User: The target is a twin-arginine translocation signal domain-containing protein, with this sequence: MKRREFLKKASTVATIGGVVATAGCIGGGGGLEIQSHRASSGMFGGLEIVGTAKNTSSRTLSYAQVEAVFYDSRGTQLESGFDNINNLGAGRTWEFSIPYLGFDESRVHSYEVFAR

The starting design is a 71-residue minibinder: SYMNELKEIVRVFEAVRELGIRSRVFLEEFRSYLEGFKRDIEPYMGNPNIRMIHRVTREYIDYLNRLLRQL

In silico complex, binder last:
Amino acid sequence: MKRREFLKKASTVATIGGVVATAGCIGGGGGLEIQSHRASSGMFGGLEIVGTAKNTSSRTLSYAQVEAVFYDSRGTQLESGFDNINNLGAGRTWEFSIPYLGFDESRVHSYEVFAR
Amino acid sequence: SYMNELKEIVRVFEAVRELGIRSRVFLEEFRSYLEGFKRDIEPYMGNPNIRMIHRVTREYIDYLNRLLRQL
Repeated sequence: MKRREFLKKASTVATIGGVVATAGCIGGGGGLEIQSHRASSGMFGGLEIVGTAKNTSSRTLSYAQVEAVFYDSRGTQLESGFDNINNLGAGRTWEFSIPYLGFDESRVHSYEVFAR
Repeated sequence: SYMNELKEIVRVFEAVRELGIRSRVFLEEFRSYLEGFKRDIEPYMGNPNIRMIHRVTREYIDYLNRLLRQL
């Protein structure tokens, strides 16, 4: 089976709330400003951070990235994740989604998001 | 982008875990897909984001290998 056809056949997404989130937004880098973020759950129990980021500069950002770092209830750092986009035009808003990449999503208690 | 492809991979992998998918054909095809994806990104391992995607993909392959041994 061709690689791309496998993914097309297997993909489905649903969102369910339920993660306790302590939201932190630490400084924008290079004109990228995180405008909103929330924790979201997939139908299969996956965890992701969805939100919006805006290019507040007057120039196109050739590369823009947001990262999330996740923590358990004791503050221990867990897996991290990111999302990115190329050529984000001046004044444009990008809707991002950052998957939690660990197998232990039930341990996640809080997260922080960062613009680069 | 490779990150968008990884997001699709994550969704499929979560379905395998949560729904308990145990079709040998499906799991072998998914593993073959992941091995190809991992190979495709290896030239770009100078990028730390690609190194993370690569590590996650390897961990998923290892998980599928464990499932296949148990069938």

How does it sit on the target?

Reply: All structures and outcomes here are computed, and none has been measured. The binder lays helices 1 and 3 against the target's strands and loops, covering F44, F82, P99, L101 and F103. Binder K7, R17 and R55 form salt bridges with target D83, E105 and E79, respectively. Helix 2 meets the target's N-terminal stretch around R3, F6 and L7. Each candidate is compared with the template, meaning the best design so far.

User: What does K to R at position 7 of the binder do?

Reply: Predicted binding is much weaker. In helix 1, K7 pairs with target D83, hydrogen bonds to both the backbone and side chain of S97, and rests against P99. Arginine keeps the salt bridge and backbone bond but loses the rest. Its broad, flat tip probably fits this spot poorly.

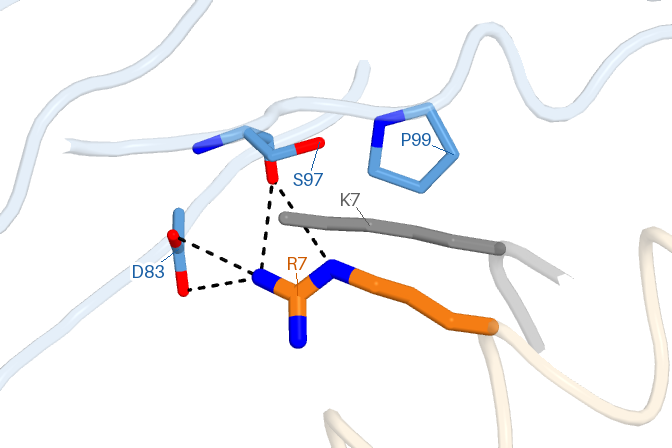
K to R at position 7 near target D83, S97 and P99, with the old side chain gray, the new one orange and target residues blue. Each close-up shows one of several predicted models, with close polar atoms joined by dashes; the text follows the consensus of the predictions, so the two can differ.

User: And K to M at position 7?

Reply: This is strongly disfavored by the calculation, which finds no reliable placement for the binder. Methionine resembles lysine's greasy stem but lacks the charged amine that engages target D83 and S97. Both replacements suggest that the site needs lysine's shape and charge together.

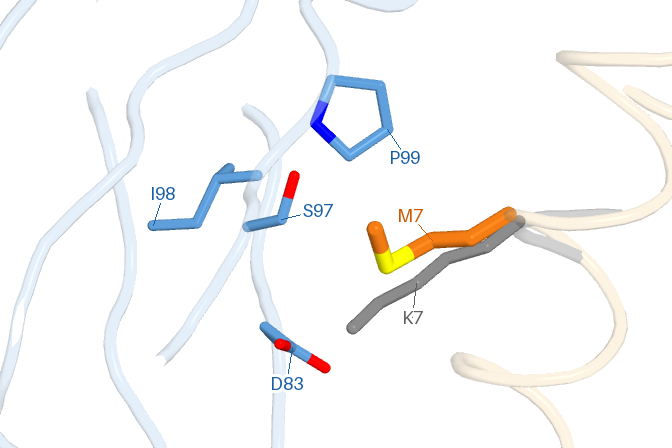
K to M at position 7, with target D83, S97, I98 and P99.

User: What about F to S at position 13?

Reply: It is expected to hurt. F13, in helix 1, leans against target F103, and small, polar serine makes no lasting contact. Binder K7 also loses a hydrogen bond to target S97, and binder R17 loses its bond to the F103 backbone. Removing nonpolar bulk may loosen the helix's seating.

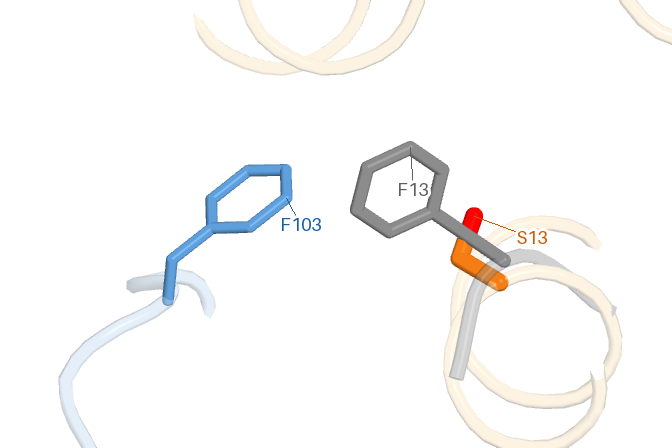
F to S at position 13, beside target F103.

User: How does M to Y at position 52 fare?

Reply: It is predicted to destabilize the complex greatly. M52, in helix 3, nestles against target F82 and L101, whereas with tyrosine the binder has no dependable pose. A rigid ring with a hydroxyl may be too bulky or polar for the space that flexible methionine fills.

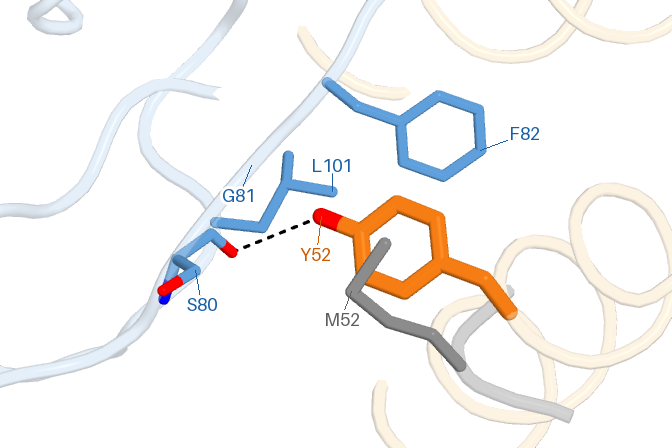
M to Y at position 52, with target S80, G81, F82 and L101.

User: What happens with E to V at position 59?

Reply: Predicted binding is weaker. E59, in helix 3, only grazes target F103, while valine sits against it, and binder E18 no longer lies near the like-charged target E105. These contacts do not explain the loss. One possibility is that valine, branched close to the backbone, suits a helix less well.

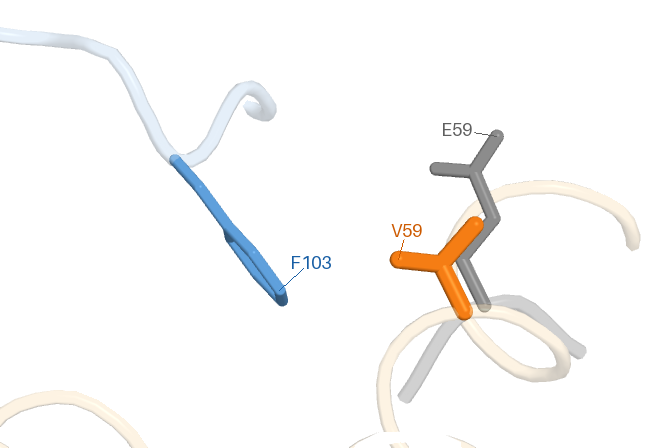
E to V at position 59, beside target F103.

User: And R to H at position 11?

Reply: The prediction is essentially unchanged. R11, in helix 1, brushes target T12 and F44, and histidine brushes only F44. Such light contact probably leaves little to lose.

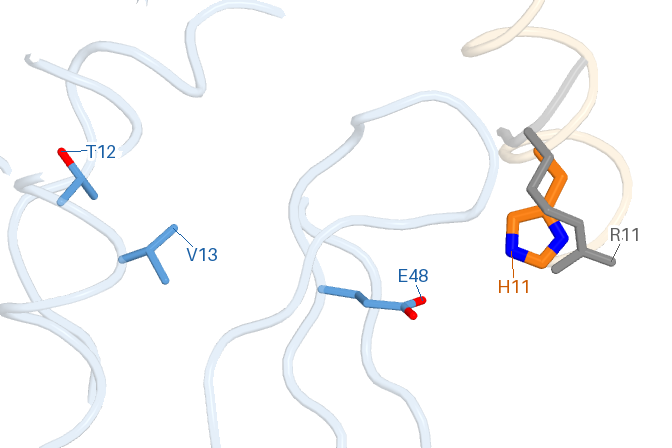
R to H at position 11, with target T12, V13 and E48.

User: What does E to N at position 14 do?

Reply: It is expected to help. E14, in helix 1, lies against target G46 with its negative charge close to target E105. Neutral asparagine only skims M43, F44, G46 and E105, and binder E18 also loses its close approach to E105. Relief of charge repulsion is the likely benefit. This candidate becomes the template.

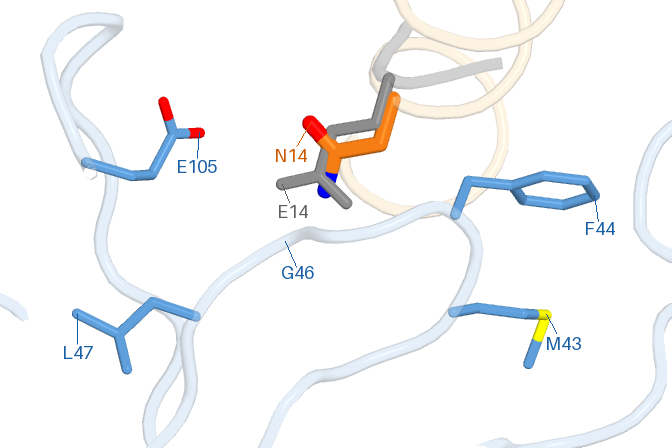
E to N at position 14, with target M43, F44, G46 and E105.

User: What about E to Q at position 8?

Reply: The calculation shows no real preference. In the template, E8 of helix 1 hydrogen bonds to target S11, while glutamine has no steady partner. That bond apparently contributes little.

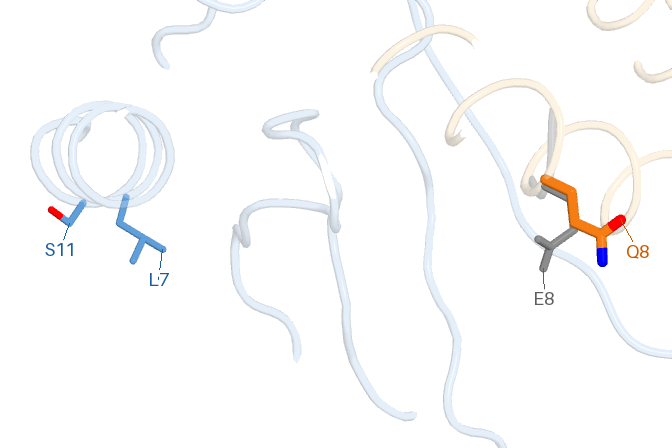
E to Q at position 8, with target L7 and S11.

User: And F to W at position 13 with F to T at position 30?

Reply: Predicted binding stays about level. Tryptophan keeps the contact with target F103, while threonine, in helix 2, gives up the contact with target F6. Binder N14 gains contact with target F44, and binder K7 loses a hydrogen bond to target S97. Both replacements may be tolerated, or their effects may cancel.

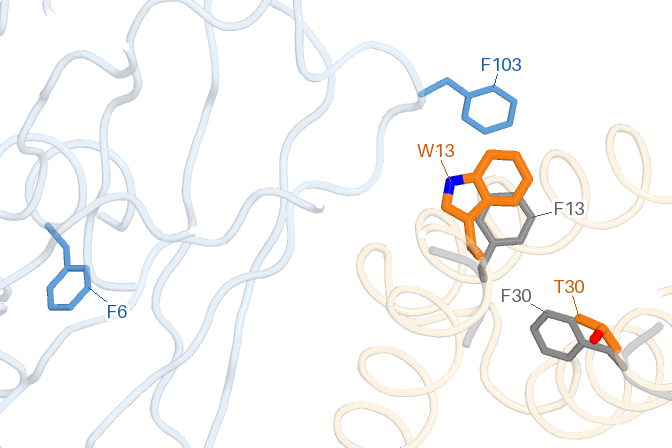
F to W at position 13 and F to T at position 30, with target F6 and F103.

User: How about N to R at position 4 with R to K at position 66?

Reply: The pair is expected to make little difference. N4, in helix 1, just reaches target D83, and R66, in helix 3, just reaches target F103. Neither new residue holds a contact, so the added positive charge at position 4 finds no salt bridge.

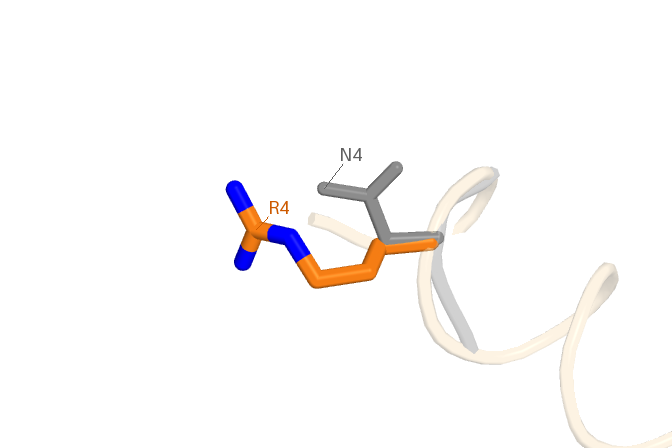
N to R at position 4, with the old binder laid onto the new pose and no target residue near enough to draw.

User: What does I to L at position 53 do?

Reply: It is neither favored nor disfavored. Both side chains rest on target F82 from helix 3. They match in size and nonpolar character, and the different branching seems unimportant here.

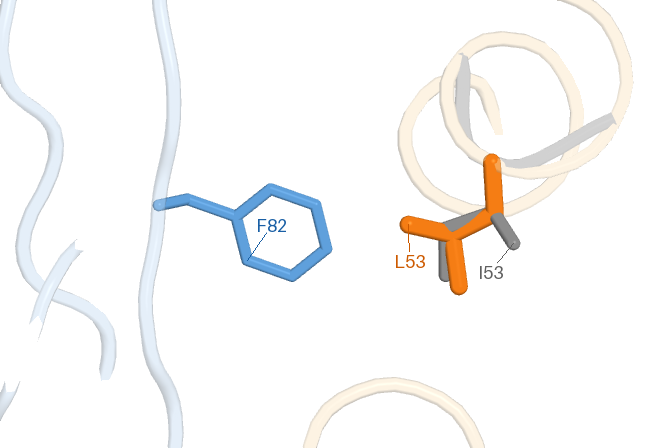
I to L at position 53, beside target F82.

User: And R to Y at position 17 with R to Y at position 55?

Reply: Together they are expected to hurt badly. R17, in helix 1, bonds to the backbone of target F103 and pairs with E105, and tyrosine does neither. In helix 3, the salt bridge from R55 to target E79 dwindles to a faint touch. Binder N14 and E59 gain contact with target G45 and F103, respectively, while binder E18 leaves target F44. Losing both salt bridges probably drives the decline, though their shares cannot be separated.

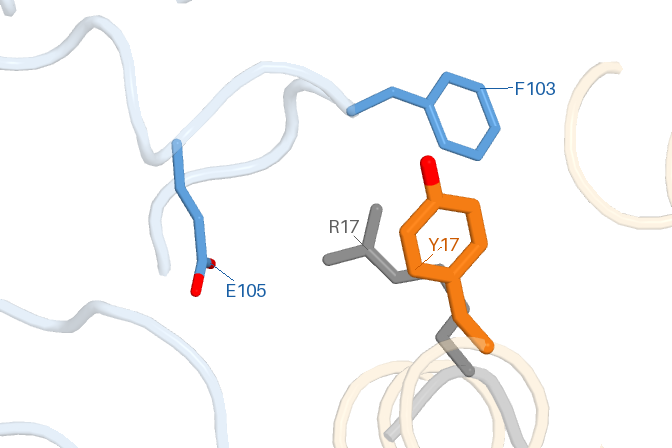
R to Y at position 17, with target F103 and E105.

User: What about E to M at position 8?

Reply: Predicted binding hardly moves. Like glutamine, methionine drops the hydrogen bond to target S11 and finds nothing in its place, further suggesting that this bond is dispensable.

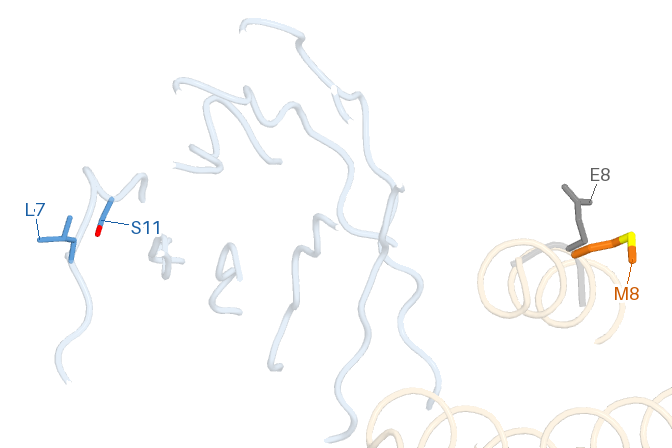
E to M at position 8, with target L7 and S11.

User: How do V to A at position 10 and Y to M at position 60 fare together?

Reply: They are predicted to destabilize the complex. V10, in helix 1, lightly touches target P99 and L101, and alanine reaches only L101. In helix 3, methionine keeps tyrosine's contact with target F103. Binder R17 and E59 gain contact with F103, but binder I53 loses target F82. Smaller side chains may fill the interface less well, though neither replacement can be singled out.

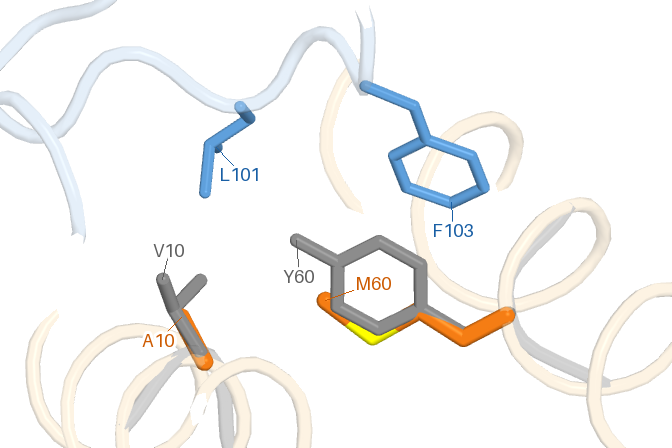
V to A at position 10 and Y to M at position 60, with target L101 and F103 and the old binder laid onto the new pose.

User: What happens with E to F at position 18?

Reply: It is favored by the calculation. E18, in helix 1, contacts target F44, whereas phenylalanine lies over G45 and G46. Glycines have no side chain, so they leave backbone exposed for a flat ring to cover, which may explain the gain. Binder V10 also settles against target P99, binder R17 against target F103, and binder Y60 hydrogen bonds to the backbone of target L101. This becomes the template, keeping N14.

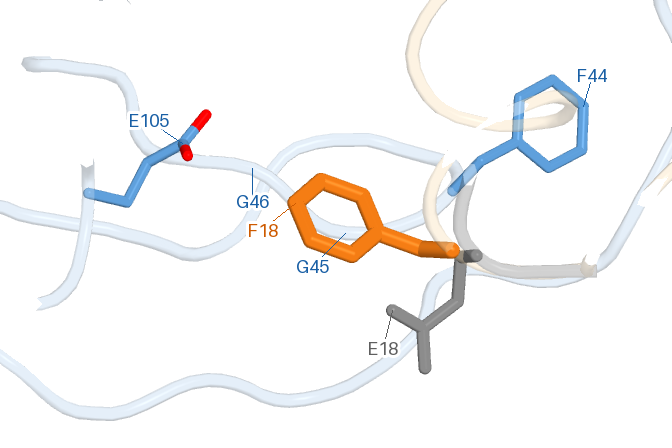
E to F at position 18, with target F44, G45, G46 and E105.

User: And E to D at position 59?

Reply: No appreciable change is predicted. In this template, E59 sits near the like-charged target E79. The shorter aspartate avoids that approach and grazes target F103, but binder R17 stops resting against F103. These small shifts may offset each other.

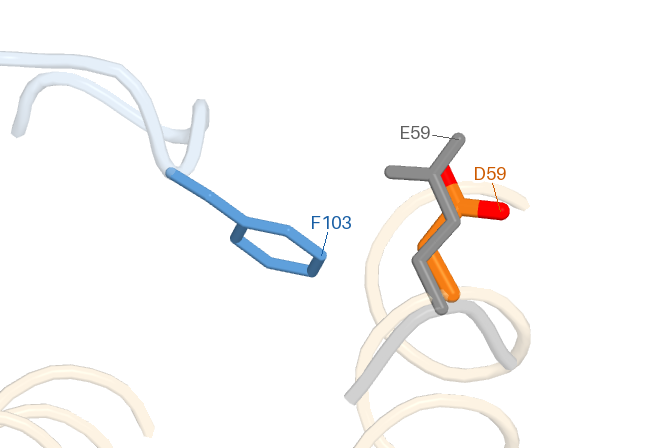
E to D at position 59, beside target F103.

User: What about F to L at position 13 with M to L at position 52?

Reply: The pair is predicted to stabilize the complex. L13 still meets target F103, and L52 still meets target F82 and L101, while binder V10 loses contact with target P99. The contacts do not explain the gain. Leucine suits helices and may fit these nonpolar spots more neatly, but neither replacement can be credited alone. Both join the template.

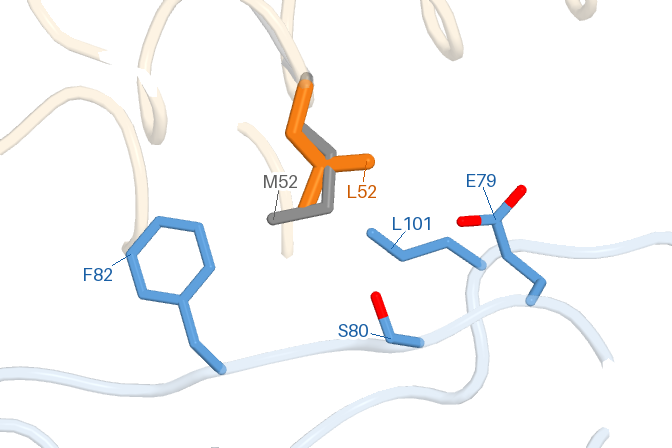
M to L at position 52, with target E79, S80, F82 and L101.

User: And F to D at position 18 with F to W at position 30?

Reply: Predicted binding is far weaker. Aspartate touches target F44 and hydrogen bonds to the G45 backbone, but the ring over G45 and G46 is gone. Binder K7 also loses a hydrogen bond to target S97. Neither residue at position 30 now holds a target contact. Trading the ring for an acid on the stretch facing target E105 is a plausible cause, although tryptophan could also disturb the binder's fold.

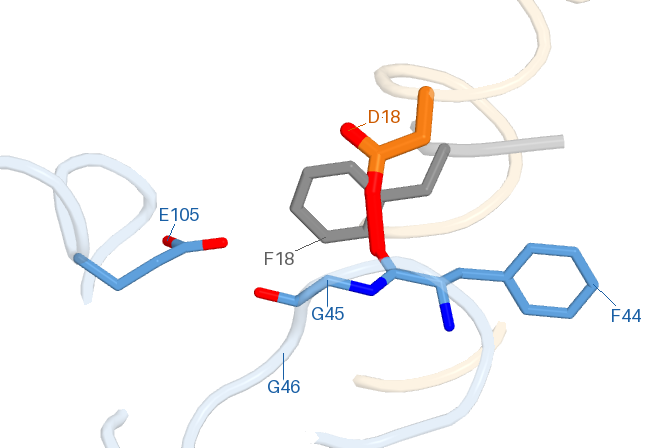
F to D at position 18, with target F44, G45, G46 and E105.

User: What does F to L at position 26 do?

Reply: Its predicted effect is negligible. F26, in helix 2, touches target F6 in the starting design, but by this template it has no steady target contact, and leucine has none either.

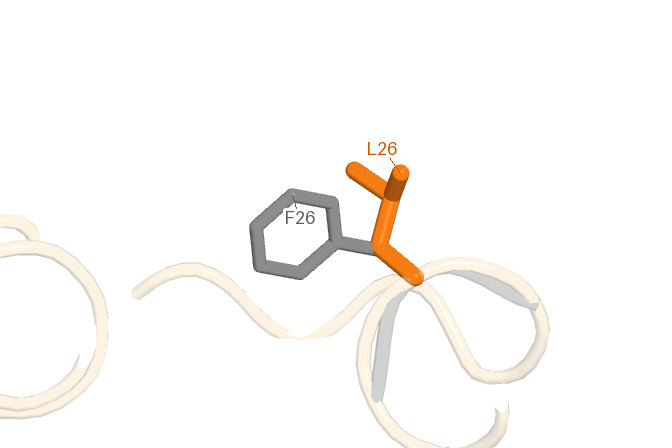
F to L at position 26, with the old binder laid onto the new pose and no target residue near enough to draw.

User: Which design is best overall?

Reply: It is the template carrying F to L at position 13, E to N at position 14, E to F at position 18 and M to L at position 52. Its predicted binding is much stronger than the starting design's, and its interface is modelled with confidence.

Its sequence is: SYMNELKEIVRVLNAVRFLGIRSRVFLEEFRSYLEGFKRDIEPYMGNPNIRLIHRVTREYIDYLNRLLRQL

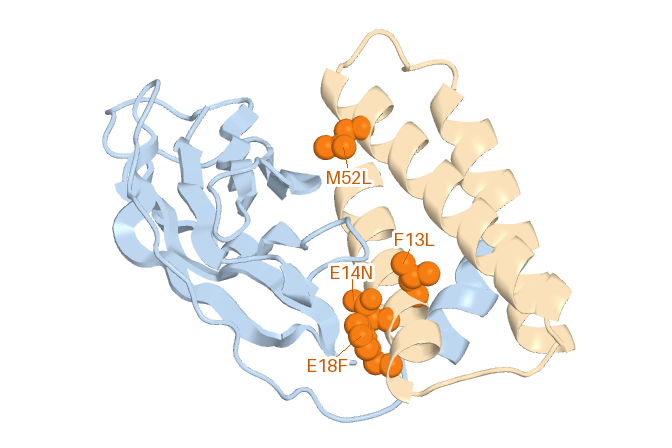
The final complex, with the target pale blue, the binder pale orange and side chains that differ from the start as orange spheres.

User: What does this target want from a binder?

Reply: The predictions favor an interface carried by helices 1 and 3, with nonpolar side chains covering target F82, P99, L101 and F103. Binder L13 and L52 serve well together, and position 53 accepts isoleucine or leucine. Binder M3, L6, V56 and Y63 also cover this patch, and N49 hydrogen bonds to target Y63 and Q65, though no candidate tests these positions.

Around the patch, the calculation favors lysine at binder position 7 for target D83 and S97, and keeping the arginines at 17 and 55, tested only as a pair, for target E105 and E79. Over the target's glycines, it prefers neutral N14, which ends up bonded to the G45 backbone, and aromatic F18. Binder positions 8, 11 and 26 tolerate the replacements tried.

The predictions argue against acids at binder positions 14 and 18, arginine or methionine at 7, serine at 13, tyrosine at 52, valine at 59, and shrinking V10 and Y60 together.